The binder covers a largely helical surface of phosphatase yfbT from Phaffomycetaceae, where acidic and basic side chains lie among small hydrophobic patches and adjoining loops. It is a minibinder of 85 residues, and in the starting design its first helix supplies most of the contacts.

Target sequence: MSKTITLEADVIEFDLDGTLVYTRDVVEKLWTDLAIKHGLDPVKVIDGAHGARTTEVFAKFFPMLDSSTSDAANQFERDIPDTYGHLVEVIPGTIELLNSLNKDKWCIVTSGSDYIAKRWFDGILQTVQKPNVFITAESVSVGKPNPEGYLKGEKLLRENLGLSGESKKIVFEDAPLGVKAGVASGATVIGVNSGKDSKLLYDAGASYVVEDLTKIKVIDGDKVTIEVTYL

Starting binder sequence: MSEEEEIMERLNKIRLMVNRAHRAVLRIQPKVTTMKVGFRELKEMGVDPGLVDEILDILDEIEDNANKIEDKLIELYEKVMKLMQ

Predicted complex (target, then binder):
């Protein structure tokens, strides 16, 4: 039985991979292949990788590779859009949701690189009016679950809007590390169930979990007010 | 709808089905890999080495077949894209 609630927010922050675009099959394949090549347990690598920056996963699981300047880390990042990009699909409801919002009131906060984010917005998301704020792997000192990215995204949105004081914000995320980052940044977190394990997202601190973005109805794109139909 | 528009719509639906089949293969490959690791660990613990070897042979065949299916899906995608040109 699904349930419905109306939420208000001053700004909305979206994760990208797994939240707006479905990259999970490609990303898990690539991490599994790399884990096996280096004698690692692919389940542990994948669990540690969801929501993390590529360099952080390399530092944690692949210290035999130079993650700061490594051609392997760069090639991993480029293979996603360059080799497998045609397999990536938009999460249902994404384009309608984003185009219903005032573009100055939402941003992207991704653990992915500038390169990956650009490829999605130039390609399968090209009909979306691009936001002015993009927080990517290159934008932060510490990745998710640290709230730095979501705090930085919020700060830039508020500066662009001329807002002072506290704000209400909503974060959309599909990964436990990202949910934790959103919660730590003070957001109401809506989980996107692209991994098909809503309990995992609720346990990480999501307030609501939706099957996909068709479950979000924008009531007012400027205020912002949304209706959420959750699991 | 013109005949050309209908043909292109049908081709686009097929393209999406090819891509979804390819993603299904991408889901199978890591699972087979993970099972092979798990069975090797069980064999090291002394679990029925003869039967585990048979299971590993089956998993090797599944892996080989998944790779062959992937190769054909790549080829199929390229030909569908040529029809859409």
């Amino acid at each position: 039985m699904s349930k419905t609630i109306t939420l208000e927010a001053d700004v909305i922050e979206f994760d990208l991979d797994g939240t707006l675009v479905y990259t999970r099959d490609v990303v898990e394949k690539l991490w599994t292949d790399l884990a096996i090549k280096h004698g690692l347990d692919p389940v542990k690598v994948i669990d540690g990788a969801h929501g993390a920056r590529t360099t952080e996963v390399f530092a944690k699981f692949f210290p035999m590779l130079d993650s700061s300047t490594s051609d392997a880390a760069n090639q991993f990042e480029r293979d996603i859009p360059d080799t497998y990009g045609h397999l990536v699909e938009v999460i249902p409801g994404t384009i309608e949701l984003l185009n219903s919002l005032n573009k100055d009131k939402w941003c992207i906060v991704t653990s992915g690189s500038d390169y990956i984010a650009k490829r999605w917005f130039d390609g399968i998301l090209q009909t979306v009016q691009k936001p002015n704020v993009f927080i990517t792997a290159e934008s932060v000192s510490v990745g998710k679950p640290n709230p730095e990215g979501y705090l930085k995204g919020e700060k830039l949105l508020r500066e662009n809007l001329g807002l002072s004081g506290e704000s209400k914000k909503i974060v959309f995320e599909d990964a436990p590390l990202g949910v934790k980052a959103g919660v730590a940044s003070g957001a109401t977190v809506i989980g996107v169930n692209s991994g098909k394990d809503s309990k995992l997202l609720y346990d990480a601190g999501a307030s609501y979990v939706v099957e996909d973005l068709t479950k979000i109805k924008v009531i007012d794109g400027d205020k912002v007010t949304i209706e959420v139909t959750y699991l | 709808m013109s005949e050309e528009e209908e043909i292109m719509e049908r081709l686009n639906k097929i393209r999406l089905m090819v891509n979804r089949a390819h993603r299904a293969v991408l889901r199978i490959q890591p699972k087979v890999t993970t099972m092979k690791v798990g069975f090797r660990e069980l064999k090291e613990m002394g679990v029925d080495p003869g039967l585990v070897d048979e299971i590993l042979d089956i998993l090797d065949e599944i892996e080989d077949n998944a790779n062959k299916i992937e190769d054909k899906l790549i080829e199929l995608y390229e030909k569908v894209m040529k029809l859409m040109q």

All structures and outcomes here are computed from a structural model, so they are plausible predictions that no measurement has confirmed.

## Candidate 1: R23K

Binder R23, in the first helix, forms salt bridges with target D25 and E89, rests against target L87 and hydrogen bonds to its backbone. The predicted effect of R23K is negative, and the starting design remains the running best.

The model cannot place this variant reliably, so its contacts are unknown. Lysine keeps the charge, but its single amine probably cannot span the partners that arginine's broad guanidinium group reaches.

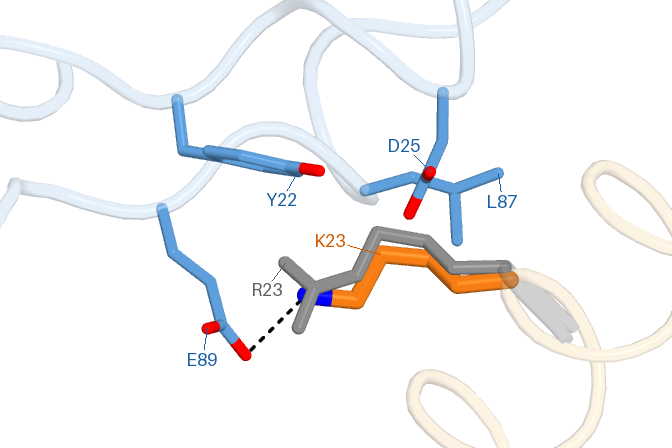
R23K, with the old side chain in gray, the new one in orange, and target Y22, D25, L87 and E89 in blue. Dashes in these pictures mark polar contacts in a single prediction; only those that persist from model to model count as bonds in the text.

## Candidate 2: L26K

About a turn further along, binder L26 lies against target V26 and K29. L26K is predicted to destabilize the complex severely and is dropped.

No dependable arrangement of the two chains emerges. A likely explanation is that lysine brings a charge into a nonpolar contact, beside the already positive target K29.

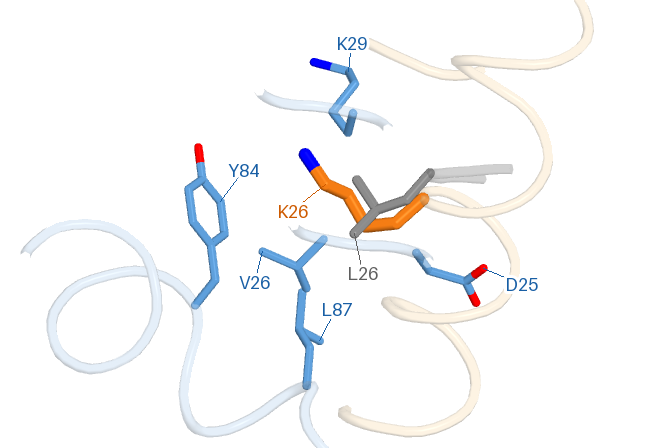
L26K among target D25, V26, K29, Y84 and L87.

## Candidate 3: G38Y

G38Y adds an aromatic side chain toward the far end of the first helix, where the glycine has no consistent contact with the target. The substitution is predicted to be advantageous and becomes part of the running best.

The tyrosine packs against target D41 and V43 and hydrogen bonds to D41, while binder T33 loses contact with target T32. The added surface probably outweighs that loss, and replacing glycine may also steady the helix.

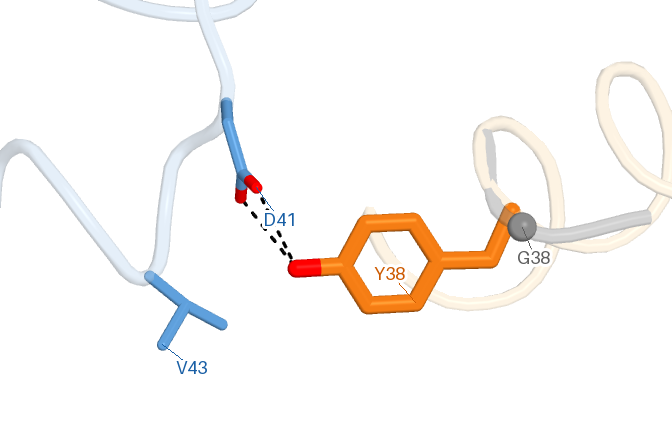
G38Y beside target D41 and V43.

## Candidate 4: T34G

Binder T34, in the first helix, only grazes target T32, P42 and V43. Removing its side chain with T34G is predicted to be damaging, so threonine stays.

Glycine keeps just a faint contact with target V43. Binder T33 now meets target T32 and P42, but binder E41 comes close to the like charge of target D41. That repulsion, glycine's flexibility, or both could account for the penalty.

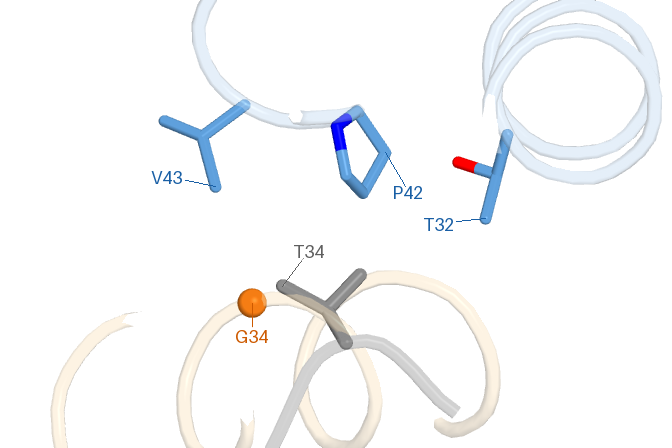
T34G with target T32, P42 and V43.

## Candidate 5: P30V

P30V replaces a proline within the first helix that sits against target K29 and T32. It is predicted to stabilize the complex greatly, and joins G38Y in the running best.

Valine touches the same target residues, while binder R23 gains contact with target Y22 and binder T33 regains target T32. Proline lacks the amide hydrogen needed for helical hydrogen bonding, so the benefit plausibly comes from a more regular helix that seats its other side chains better.

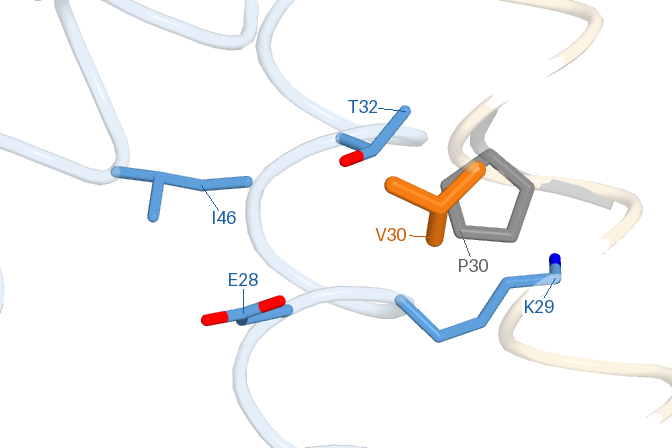
P30V with target E28, K29, T32 and I46.

## Candidate 6: E70Q

On the second helix, binder E70 brushes target Y84. E70Q, which removes the charge while keeping the shape, has an essentially neutral predicted effect and is not carried forward.

Glutamine touches target Y84 just as lightly, which suggests that the negative charge contributes little at this edge of the interface.

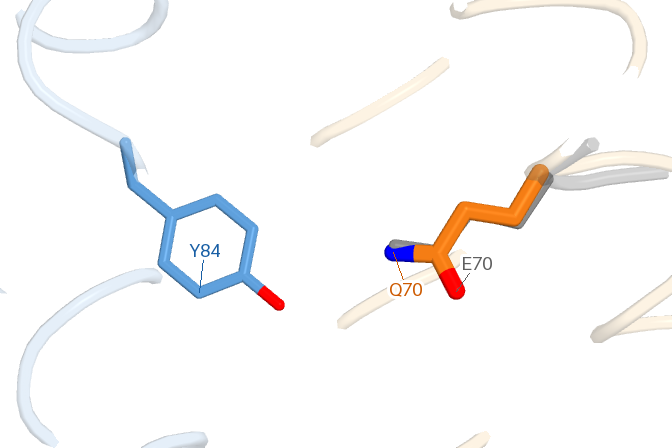
E70Q near target Y84.

## Candidate 7: Y77H

Y77H puts a smaller ring on the second helix, where the tyrosine leans on target H86. It is predicted to be tolerated without a clear gain, leaving the running best unchanged.

Histidine keeps the contact with target H86, although binder R23 loses target Y22. Either ring seems able to supply the packing here.

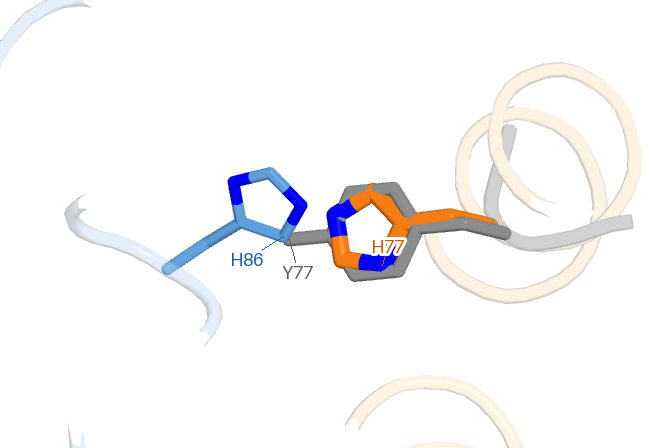
Y77H next to target H86.

## Candidate 8: N19Y

Binder N19, in the first helix, hydrogen bonds to the backbone of target H86 and contacts target L87. For N19Y the predicted effect is strongly negative, and asparagine is retained.

Tyrosine lies against both target residues, but the hydrogen bond is gone. Binder R23 also loses target Y22, and binder T33 loses target T32. The bulky ring probably both sacrifices a well-placed polar anchor and shifts the helix.

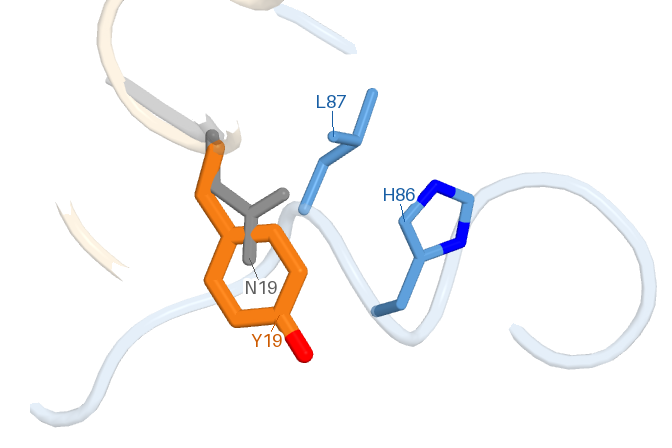
N19Y beside target H86 and L87.

## Candidate 9: Q29H

Binder Q29, in the first helix, rests against target K29. Q29H is predicted to leave the stability of the complex about the same, and the running best keeps glutamine.

Histidine makes the same contact, so this packing apparently does not depend on glutamine's amide.

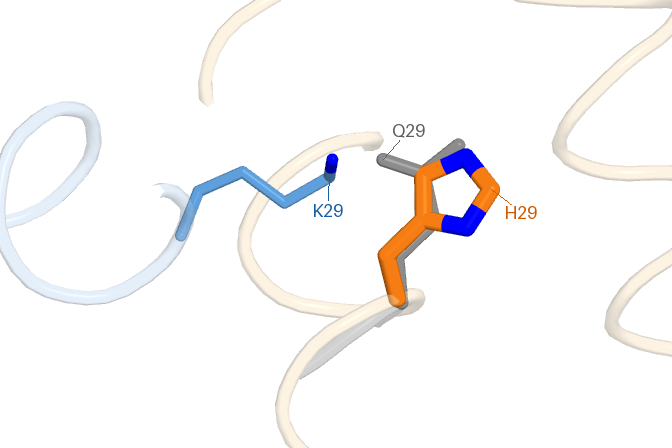
Q29H next to target K29.

## Candidate 10: Q29G

Q29G removes that same binder side chain from beside target K29. The substitution is predicted to destabilize the complex and is set aside.

Glycine has no lasting contact with the target, and binder R23 parts from target Y22. Lost packing may be responsible, along with the helix loosening also suspected for T34G.

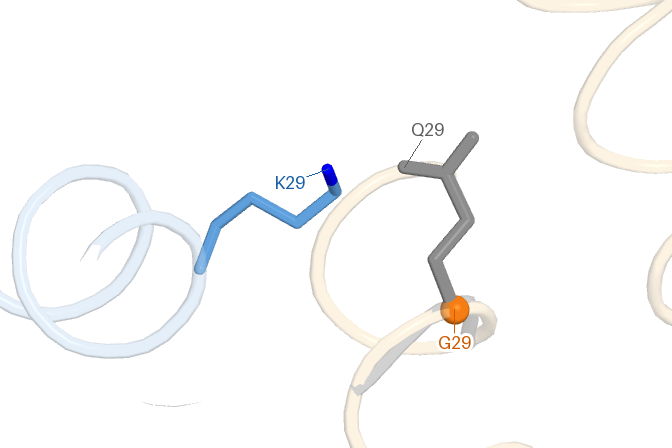
Q29G with target K29.

## Candidate 11: V37F

Binder V37, next to Y38 in the first helix, scarcely reaches target I36 and P42. V37F has a positive predicted effect and enters the running best alongside P30V and G38Y.

Phenylalanine spreads across target I36, G39, L40, D41 and P42, covering a loop and the helix ends on either side. The ring likely fills space that valine leaves open, enough to offset the loss of contact between binder R23 and target Y22.

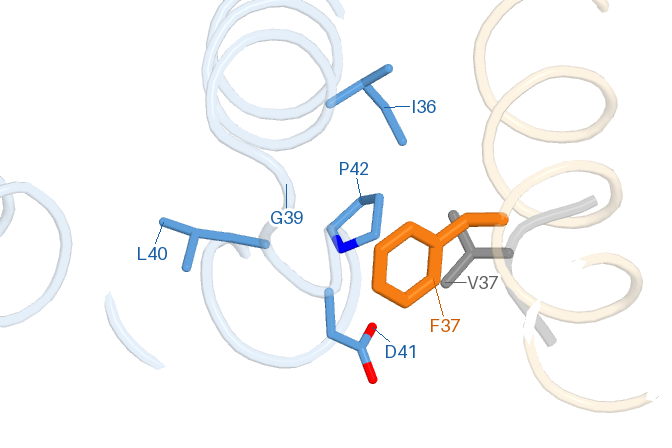
V37F with target I36, G39, L40, D41 and P42.

## Candidate 12: Q29E

Q29E introduces a negative charge where the binder's glutamine meets target K29. The predicted effect is neutral, and the running best stands.

Glutamate keeps the packing and adds a salt bridge to target K29. Such a pair may gain little at a protein surface, because both charges give up favorable interactions with water to form it.

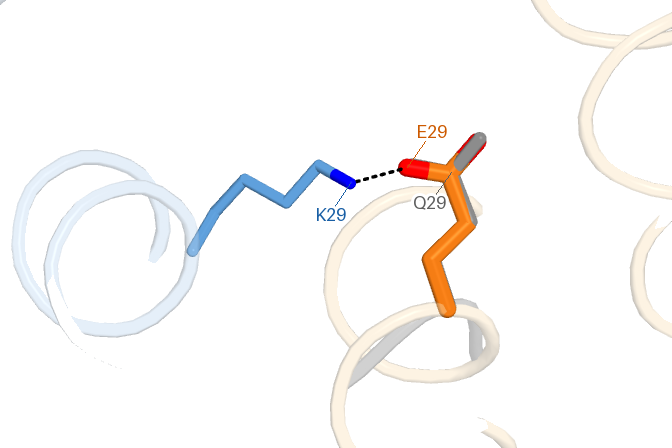
Q29E beside target K29.

## Candidate 13: T34A

T34A trims the binder threonine that lightly touches target T32, P42 and V43. Alanine is predicted to be tolerated, but offers no advantage and is not kept.

It still skims target P42 and V43, while binder V30 loses target T32. Since alanine serves where glycine does not, helix stability or a minimal side chain probably matters more than threonine's hydroxyl.

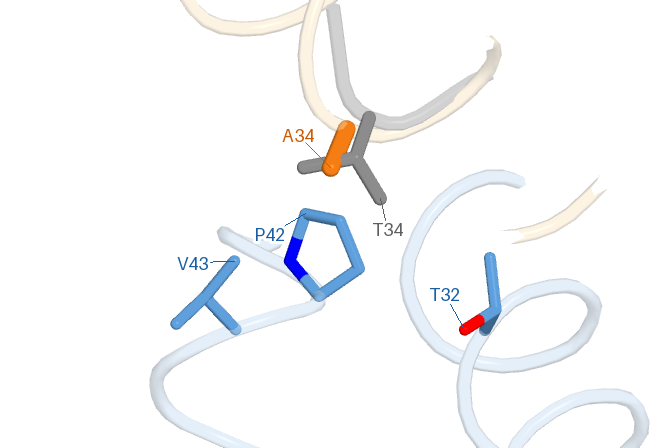
T34A near target T32, P42 and V43.

## Candidate 14: Q29Y

With Q29Y, a large aromatic group replaces the binder glutamine lying against target K29. The complex is predicted to be about as stable as before, so glutamine remains.

Tyrosine contacts target K29 and D33 and hydrogen bonds to D33, while binder L26 loses target V26. These changes may cancel, or extra contacts at this position may simply be worth little.

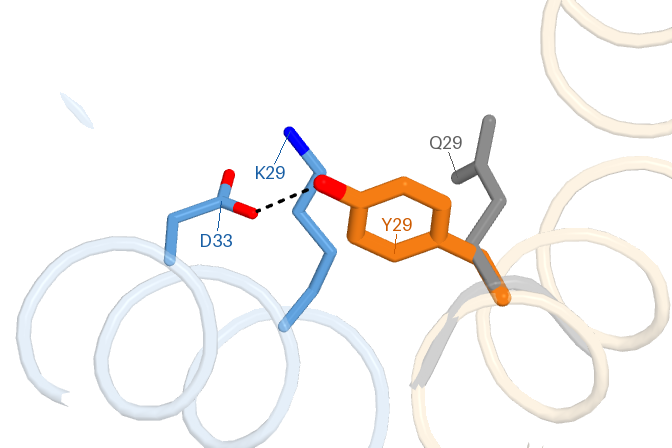
Q29Y with target K29 and D33.

## Candidate 15: E70R

E70R reverses the charge of the second-helix glutamate that just reaches target Y84. Its predicted effect is negligible, and it is not adopted.

Arginine finds no regular partner on the target, and binder L26 loses a contact with target Y84. Negative, neutral and positive side chains fare alike, suggesting that this position is peripheral.

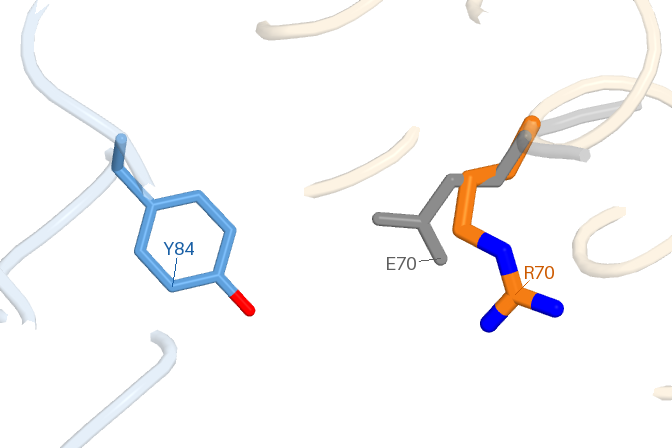
E70R near target Y84.

## The overall best and what the target favors

The best design is P30V+V37F+G38Y, which is predicted to form a much more stable complex than the starting design.

Final binder sequence: MSEEEEIMERLNKIRLMVNRAHRAVLRIQVKVTTMKFYFRELKEMGVDPGLVDEILDILDEIEDNANKIEDKLIELYEKVMKLMQ

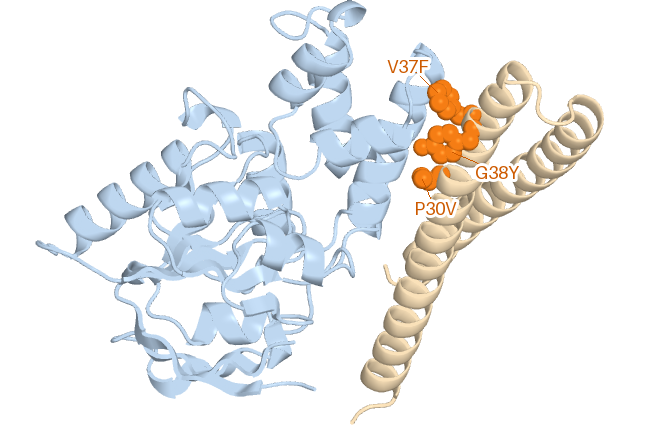
The whole final complex, with the target in pale blue, the binder in pale orange and the side chains that differ from the start as orange spheres.

The predictions favor an interface carried by the binder's first helix. At one end, they favor binder N19 for its hydrogen bond to the backbone of target H86, and binder R23 for bridging target D25, L87 and E89. Binder R20 and R27 add modelled salt bridges to target E89 and D25, respectively, though neither is varied here. The middle of the helix suits nonpolar side chains, with leucine at binder position 26 and valine at 30. At the far end, aromatic rings at binder positions 37 and 38 are favored for covering the target from I36 to V43.

Binder position 29 accepts varied side chains, 34 accepts threonine or alanine, 70 is indifferent to the charges tried, and 77 takes tyrosine or histidine. The predictions argue against a bulky ring at binder position 19, lysine at 23 or 26, proline at 30, and glycine at 29, 34 or 38.